An antibody Fv against a Mos1 transposase HTH domain

The surface covered by this antibody was a largely helical patch, rich in arginine and bordered by loops, on the Mos1 transposase HTH domain-containing protein of Trichuris suis. All structures and outcomes here came from computation, not from experiment.

The target sequence: MENRVDVRFQQRAVIKFLFHEGVSSDEIHRRLLEVYKDDALSYPRVKFWIAEFRRGRESICDEPRSGRPIEAASNENVAAMNKMVLENRRIAIAEIMARTKLSCGTVESILRDHLRL

The starting antibody: VH: DVQLQESGPSLVKPSQTLSLTCSVTGDSISLYDWSWIRKFPGNRLEYMGYVDDGGGAVYNPSLKSRISITRDTSKNQYYLDLNSVTTEDTATYYCANNFGPYWGQGTLVTVSA VL: DIVLTQSPATLSVTPGNSVSLSCRASQSISDDLHWYQQKSHESPRLLIKYADELESGIPSRFRGRGRGTRFRLSINSVETEDFGMYFCQQMRTDVSTFGGGTKLEIK

Here is the predicted structure of the unmutated complex.
């Protein structure tokens, strides 16, 4: 799972670069298939990202409309998690997810990137 | 918010052409791919095809000789034409953005003499 | 042609219990699989994108996992609103396919 997440972001960055270079969607997908093999994003998924960059999207990260709420790493969520961790340093990730309604990846990201744990 | 609405006849006679319109609001159809999907009696879903951001279309091979999916970007609409229908084409027809999350309400089309 | 086989065809459960639904692909589709819920007289509702990404607004009791040919949808502590049909869809190829569905019903 860890390598799969990194590979997804790598491919989005490659798509963004090649799109701005003017490379066609077919050629972008062909290059991704050559390098990533079975891990390559599907053609429809490549076309989705090209369309997002065409309409002006700059971020390669998941957006609230693309699957994760914008509030996932909000100041309120970070503060709520900090309070929970200060109250119980052994709190399980599953308990944080249950109380905050955040995904596993979001909880780990906040612990790592915002709370430096 | 993006909304999709199917419109067209609810009853079509065998051998005729089934023609449906999907009206899209809240986004321009020119940027993305847009699909037609149908659900048969008995809850089987079939992906029929899509029209892409350049106006080209991709069709399910099982329908290729009978299907046409087109669009009109000035009206922000896209269309399904299914030729030579039989009673086996009776289904609820949905328009959707390709691969979600936006689906129309669906429209039941009955093919009957 | 990628065939998706969903099992079981019907799953009876008492509210409060947890369930797991299966979707098996005839060949590898990486993580290009969506899960939908469809209740009577409604349009399909996207639950899970790309095997494991929860769609915005979907309760966290839904969880997807899997890669390659074997995928699962789990529902923790089933609620009465969860009964209905569940479909998987592959988007690996230009022409997508759906599974035959699993009916989740009250025991």
């Amino acid at each position: 799972m860890e390598n799969r997440v990194d590979v997804r972001f790598q491919q989005r960055a490659v798509i963004k670069f090649l799109f701005h270079e003017g490379v066609s969607s077919d050629e972008i997908h062909r290059r991704l298939l050559e390098v990533y093999k079975d891990d390559a994003l599907s053609y429809p998924r490549v076309k989705f990202w090209i369309a997002e960059f065409r309409r002006g999207r700059e971020s390669i990260c998941d957006e609230p409309r693309s699957g994760r709420p914008i509030e996932a790493a909000s100041n309120e969520n970070v503060a709520a998690m900090n309070k929970m961790v200060l109250e119980n340093r052994r709190i399980a990730i599953a308990e944080i997810m249950a109380r905050t309604k955040l995904s596993c990846g979001t909880v780990e990201s906040i612990l790592r990137d915002h709370l430096r744990l | 918010d993006v909304q999709l609405q199917e419109s067209g006849p609810s009853l079509v006679k065998p051998s005729q052409t089934l023609s449906l319109t999907c009206s899209v609001t809240g986004d321009s159809i020119s940027l993305y791919d847009w699909s037609w999907i149908r659900k048969f009696p008995g809850n089987r879903l079939e992906y029929m095809g899509y029209v892409d951001d350049g106006g080209g279309a991709v069709y399910n091979p099982s329908l290729k000789s009978r299907i046409s999916i087109t669009r009109d970007t000035s009206k922000n609409q896209y269309y399904l034409d299914l030729n030579s229908v039989t009673t086996e084409d009776t289904a609820t027809y949905y328009c959707a953005n390709n691969f979600g999350p936006y689906w129309g309400q669906g429209t039941l089309v009955t093919v009957s003499a | 042609d990628i065939v998706l086989t969903q099992s079981p065809a019907t799953l009876s459960v008492t509210p409060g219990n947890s369930v797991s639904l299966s979707c098996r692909a005839s060949q590898s589709i990486s993580d290009d699989l969506h899960w939908y819920q469809q209740k009577s007289h409604e349009s399909p509702r996207l639950l899970i994108k790309y095997a494991d990404e929860l769609e915005s607004g979907i309760p966290s009791r839904f969880r997807g996992r899997g890669r390659g040919t074997r995928f699962r949808l789990s529902i923790n502590s089933v609620e009465t609103e969860d009964f209905g049909m569940y479909f998987c869809q592959q988007m690996r190829t230009d022409v997508s396919t759906f599974g035959g569905g699993t009916k989740l019903e009250i025991k």

Numbering runs sequentially along each chain. Antibody residues are labeled heavy or light, and all others belong to the target.

At the start, heavy Asp27, Asp33 and Asp53 formed salt bridges with Arg55, Lys47 and Arg54, respectively. Heavy Leu31 and Tyr32 lay against Arg55, and heavy Phe99 against Pro44. Acidic light-chain residues gathered around Arg8 and Arg45.

The first design, light Asp31Tyr + light Tyr50Arg, appeared in the model to impair binding severely. Light Asp31 had paired with Arg8 and Arg45, and light Tyr50 had rested on Arg45. The variant could not be placed reliably, but removing an acid and adding a base beside these arginines plausibly created repulsion.

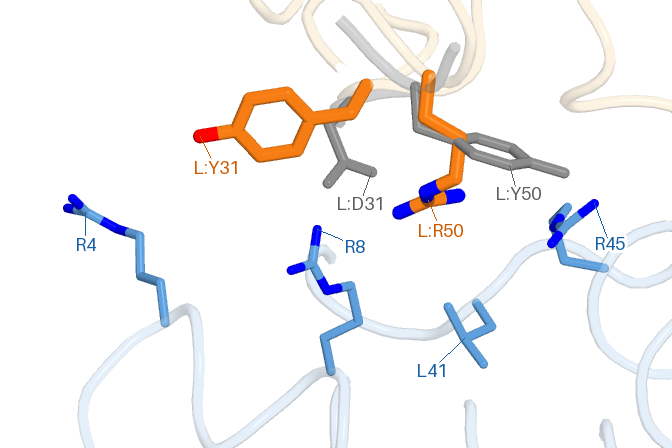
Light Asp31Tyr + light Tyr50Arg near Arg4, Arg8 and Arg45, with old side chains gray, new ones orange and target residues blue. Here and below, any dashes link polar atoms that lie close in one sampled model; only those that persist from model to model count as bonds in the text.

It seemed that heavy Leu31Asn left predicted affinity lower. The leucine, in CDR-H1, had leaned on Arg55, and no dependable structure emerged with asparagine. Arginine has a hydrocarbon stem, which a small polar side chain may cover poorly.

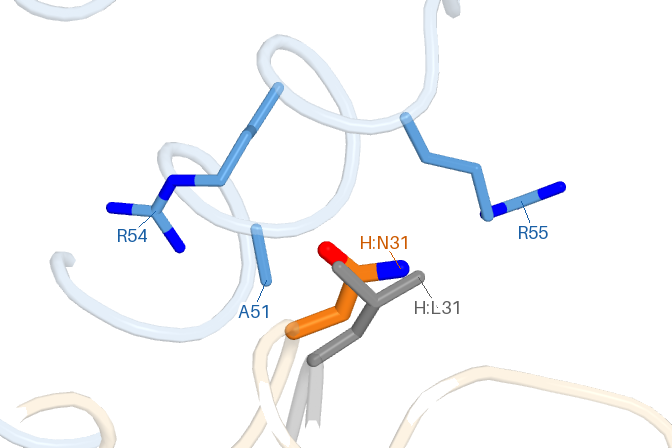
Heavy Leu31Asn beside Ala51, Arg54 and Arg55.

Heavy Leu31Phe probably improved binding, by the calculation, and became the running best. The ring reached Arg54 as well as Arg55, suggesting that broader nonpolar contact suited this spot. Elsewhere, heavy Tyr50 gained a hydrogen bond to Lys47, while heavy Tyr32 lost its bond to Arg55.

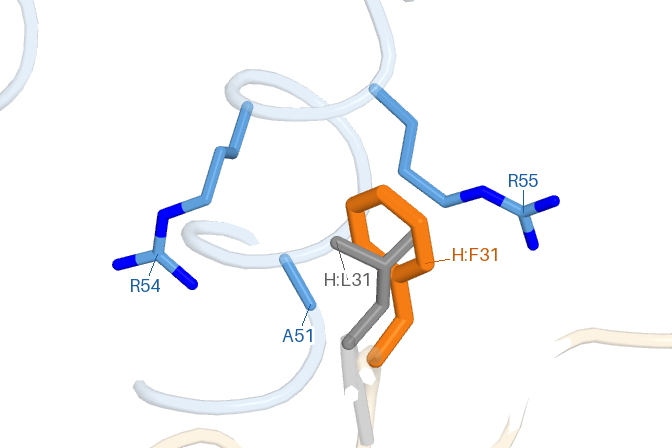
Heavy Leu31Phe with Ala51, Arg54 and Arg55.

Applied to that design, heavy Phe31Ile + heavy Tyr50Leu + heavy Phe99Trp was predicted to be beneficial, and all three were carried forward. In CDR-H3, where phenylalanine had touched only Pro44, tryptophan hydrogen-bonded to that residue's backbone and spread across Lys47, Phe48 and Ala51. Heavy Ile31 stayed against Arg55 and made a backbone hydrogen bond to Arg54, while heavy Leu50 gave up the bond to Lys47. This design alone could not apportion the credit.

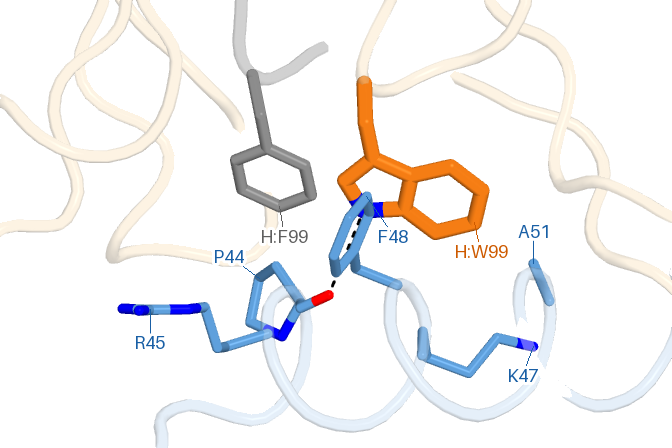
Heavy Phe99Trp among Pro44, Lys47, Phe48 and Ala51.

With light Leu54Tyr + light Met91Leu, modeled binding was essentially unaffected, and neither was kept. Light position 54 lay against Arg65 with either side chain, and light position 91 still only grazed Ser42 and Pro44.

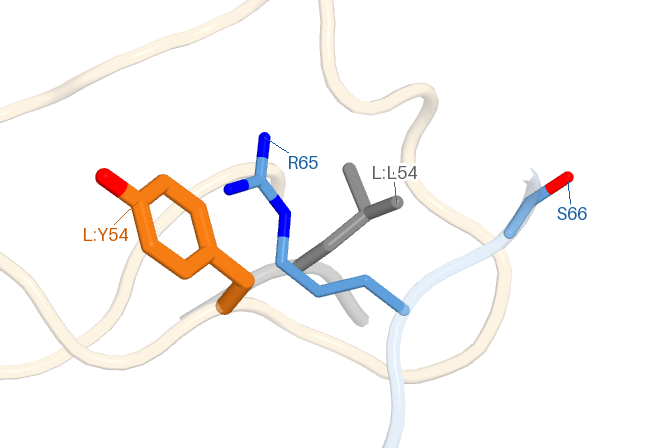
Light Leu54Tyr next to Arg65 and Ser66.

Once heavy Asp53Trp was made, the predicted interaction remained much as in the running best, which stayed in place. This CDR-H2 residue exchanged salt bridges with Lys47 and Arg54 for packing against those residues, Ile50 and Ala51. Nonpolar contact may have offset the lost charge pairing.

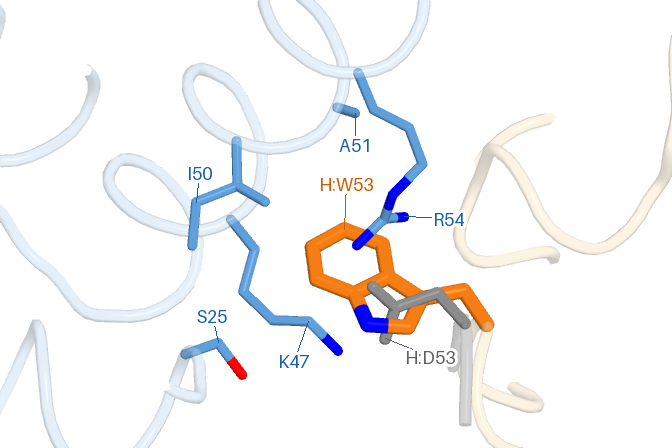
Heavy Asp53Trp with Lys47, Ile50, Ala51 and Arg54.

Modeling heavy Ile31Asn + light Glu53Val + light Arg92Tyr suggested greatly impaired binding. Heavy Ile31 had engaged Arg54 and Arg55, light Glu53 had sat near the like-charged Asp62, and light Arg92 had merely brushed the target. No trustworthy arrangement was found, so the cause was uncertain, although asparagine at heavy position 31 had already fared poorly alone.

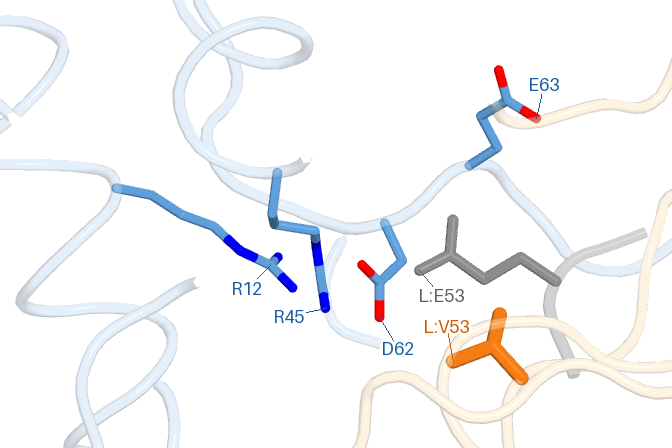
Light Glu53Val near Arg12, Arg45, Asp62 and Glu63.

Light Glu53Tyr on its own seemed to leave computed affinity lower. Tyrosine removed the like-charge pairing with Asp62, hydrogen-bonded to Asp62 and Arg65, and lay against both and Glu63. These added contacts did not explain the loss. Perhaps the glutamate's charge mattered more, since it had paired with Arg8 in the starting structure.

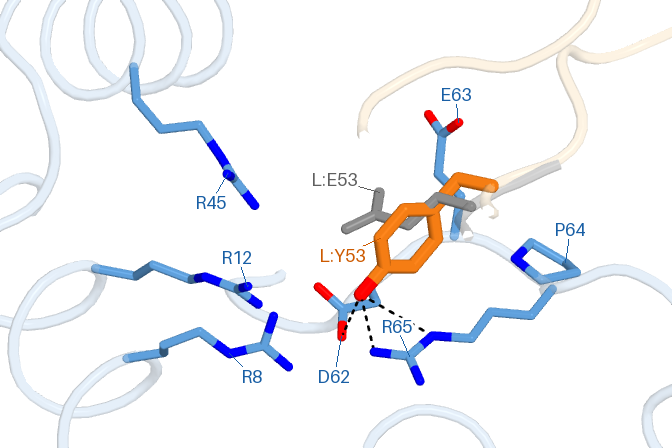
Light Glu53Tyr with Arg8, Arg45, Asp62, Glu63 and Arg65.

The reversion heavy Trp99Phe probably weakened binding a great deal, according to the model. Phenylalanine retained contact with Pro44 but lost the backbone hydrogen bond and the reach to Lys47, Phe48 and Ala51. This isolated the tryptophan's contribution, which likely came from pairing a broad ring with an NH donor that phenylalanine lacks.

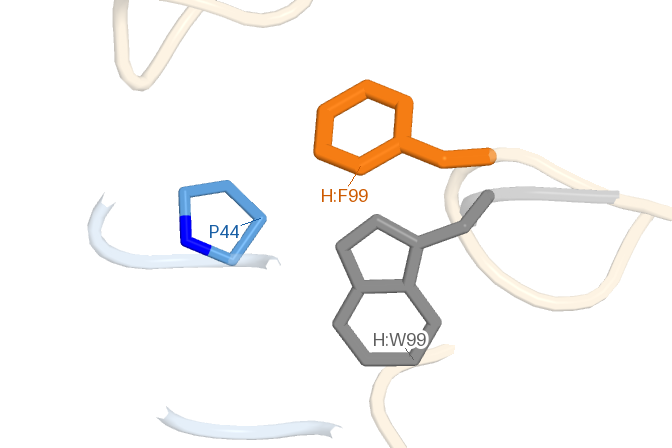
Heavy Trp99Phe beside Pro44, with the old binder laid onto the new pose.

Heavy Asp53Arg + light Leu54Arg + light Asp94Ala was predicted to be highly detrimental. Heavy Arg53 replaced the salt bridges with a positive charge beside Arg54, and light Arg54 put another beside Arg65. Light position 94 was marginal before and after. Every mutation made the antibody more positive, so repulsion from this basic surface was a reasonable inference.

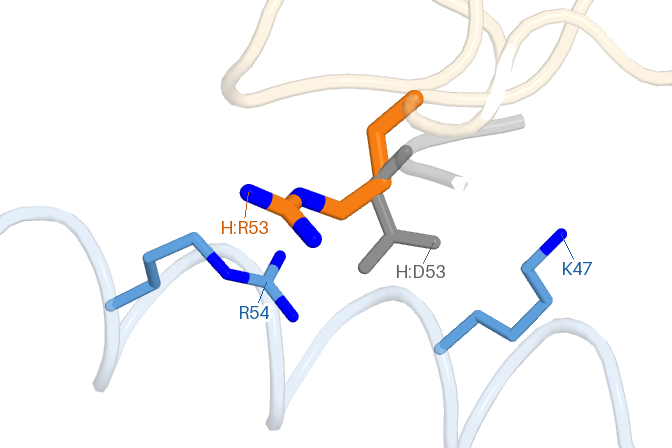
Heavy Asp53Arg facing Lys47 and Arg54.

Next came heavy Ile31Leu + heavy Tyr32Lys + light Leu54Lys, which sharply diminished modeled binding. Heavy Leu31 held on to Arg54 but no longer covered Arg55. Heavy Lys32 traded packing on Ala51 and Arg55 for a like charge near Arg55, and light Lys54 scarcely reached Arg65. Added positive charge was again a suspect, though no mutation was isolated.

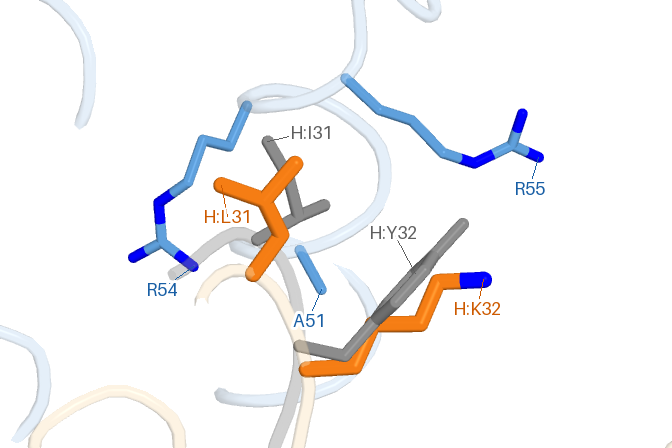
Heavy Ile31Leu + heavy Tyr32Lys near Ala51, Arg54 and Arg55.

Once heavy Tyr32Ser + light Leu54His was made, the predicted interaction was strengthened, and this became the running best. Serine replaced the ring's packing on Ala51 and Arg55 with a hydrogen bond to Arg55, while histidine preserved contact with Arg65. A small neutral hydroxyl may have suited Arg55, but the gain belonged to the pair.

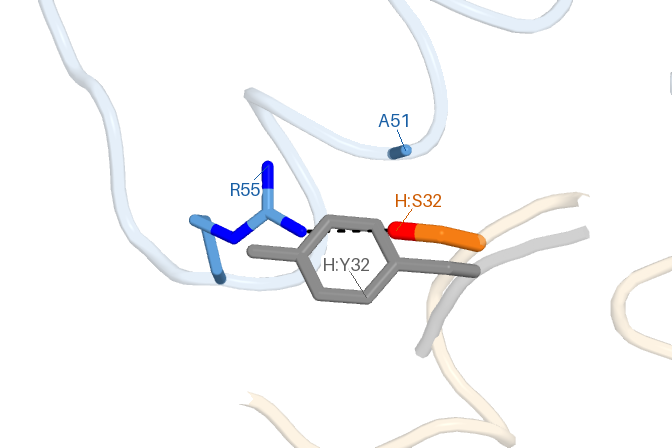
Heavy Tyr32Ser beside Ala51 and Arg55.

In the model, heavy Ile31Phe + light Asp31Gln + light Glu53Tyr appeared to damage binding badly. In the running best, heavy Ile31 covered Ala51, Arg54 and Arg55, and both light-chain acids bridged to Arg8 and Arg45. The variant's placement was unreliable. Since phenylalanine had earlier been favorable at heavy position 31, the missing acids were the likelier cause.

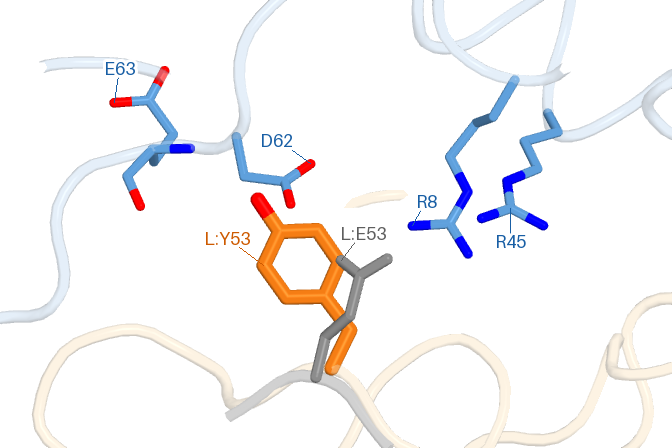
Light Glu53Tyr near Arg8, Arg45, Asp62 and Glu63, with the variant laid onto the earlier design's pose.

It seemed that heavy Ile31Trp + heavy Asp33Asn + light Asp32Thr left predicted affinity far lower. The mutations removed the acids that paired with Lys47 and Arg45 and put a bulky ring where isoleucine had fitted. With no credible structure to inspect, lost charge and crowding both remained possible explanations.

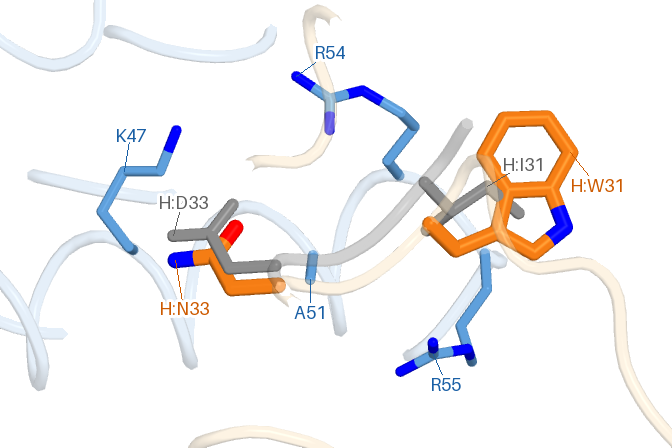
Heavy Ile31Trp + heavy Asp33Asn near Lys47, Ala51, Arg54 and Arg55, with the variant laid onto the earlier design's pose.

Heavy Ile31Asn + heavy Trp99Gln + light His54Arg probably impaired binding greatly, as computed. Heavy Asn31 lost Ala51, and light Arg54 made no stable contact where histidine had met Arg65. Heavy Gln99 kept the hydrogen bond to the Pro44 backbone and touched Phe48, but lost Lys47 and Ala51. That hinted that the bond was insufficient without the ring, though the other mutations clouded the comparison.

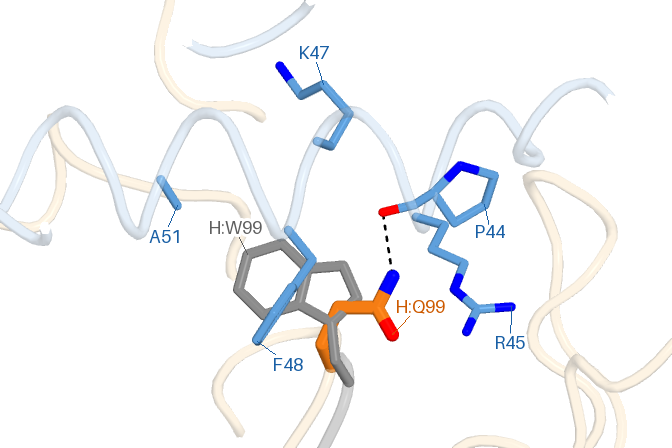
Heavy Trp99Gln among Pro44, Lys47, Phe48 and Ala51.

Applied to the running best, heavy Asp52Glu + light Tyr50Asp + light Ser56Tyr was predicted to be very detrimental. Heavy Glu52 turned a glancing contact with Lys47 into a salt bridge, and light Asp50 stayed against Arg45 and bridged to it, while light Glu53 lost its own bridge there. Light position 56 still only skimmed Pro64. The contacts gave no clear explanation, though Arg45 may have needed an aromatic neighbor more than another acid.

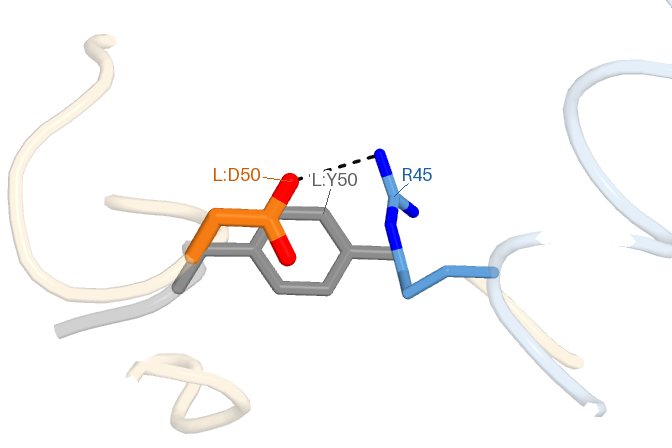
Light Tyr50Asp beside Arg45.

When heavy Asp53Ser was examined, modeled binding was about the same, and the aspartate was retained. Serine gave up the bridges to Lys47 and Arg54, but light Asp94 picked up Lys47, possibly compensating. As with tryptophan, this position tolerated losing its charge.

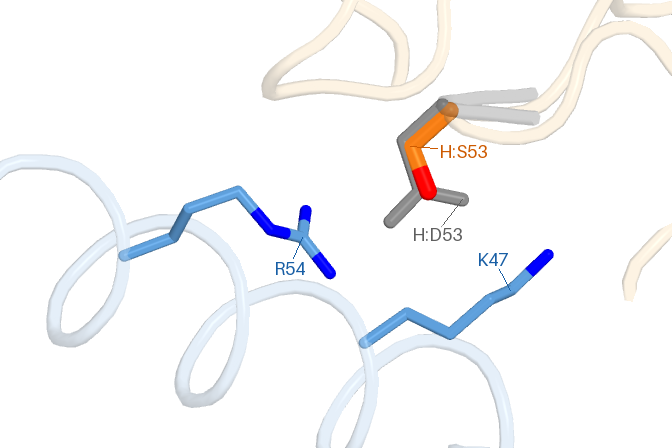
Heavy Asp53Ser with Lys47 and Arg54.

With heavy Asp52Glu alone, the predicted interaction was preserved at about the level of the running best, and the mutation was not adopted. The longer acid bridged to Lys47 and hydrogen-bonded to Tyr43, perhaps adding little because Lys47 already had acidic partners. This pointed to the light-chain mutations as the source of the earlier combination's loss.

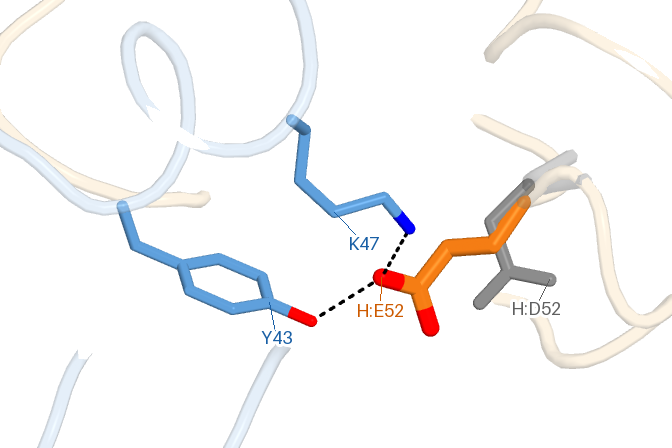
Heavy Asp52Glu with Tyr43 and Lys47.

The best design overall carried heavy Leu31Ile + heavy Tyr32Ser + heavy Tyr50Leu + heavy Phe99Trp + light Leu54His. It was predicted to bind far better than the start, with moderate confidence in its modeled interface.

Its sequence: VH: DVQLQESGPSLVKPSQTLSLTCSVTGDSISISDWSWIRKFPGNRLEYMGLVDDGGGAVYNPSLKSRISITRDTSKNQYYLDLNSVTTEDTATYYCANNWGPYWGQGTLVTVSA VL: DIVLTQSPATLSVTPGNSVSLSCRASQSISDDLHWYQQKSHESPRLLIKYADEHESGIPSRFRGRGRGTRFRLSINSVETEDFGMYFCQQMRTDVSTFGGGTKLEIK

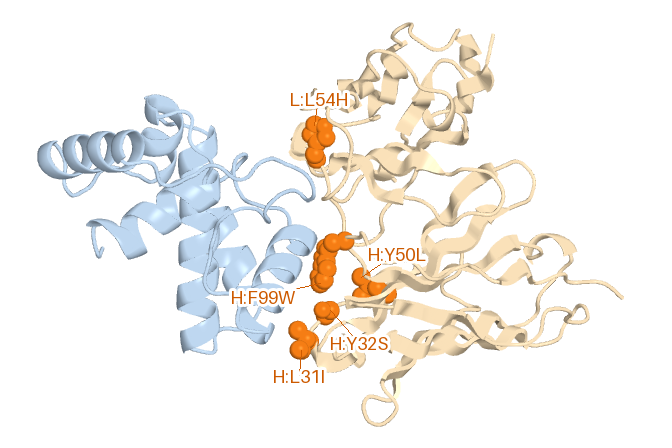
The whole final complex, with the target pale blue, the binder pale orange and side chains that differ from the start as orange spheres.

Above all, the predictions favored tryptophan at heavy position 99, bonding to the Pro44 backbone and covering Lys47, Phe48 and Ala51. Against Arg54 and Arg55, they favored a nonpolar residue such as isoleucine or phenylalanine at heavy position 31, rather than asparagine. Heavy Ser32 at Arg55 and light His54 at Arg65 were supported only together.

They also favored keeping light Glu53 and, on evidence from combined mutations, light Asp31, Asp32 and Tyr50 around Arg8 and Arg45, with heavy Asp33 at Lys47. Heavy position 53 accepted acidic, small polar or aromatic side chains. The things to avoid were new lysines or arginines facing this basic surface, stripping several acids at once, and assuming that extra contacts would mean stronger predicted binding.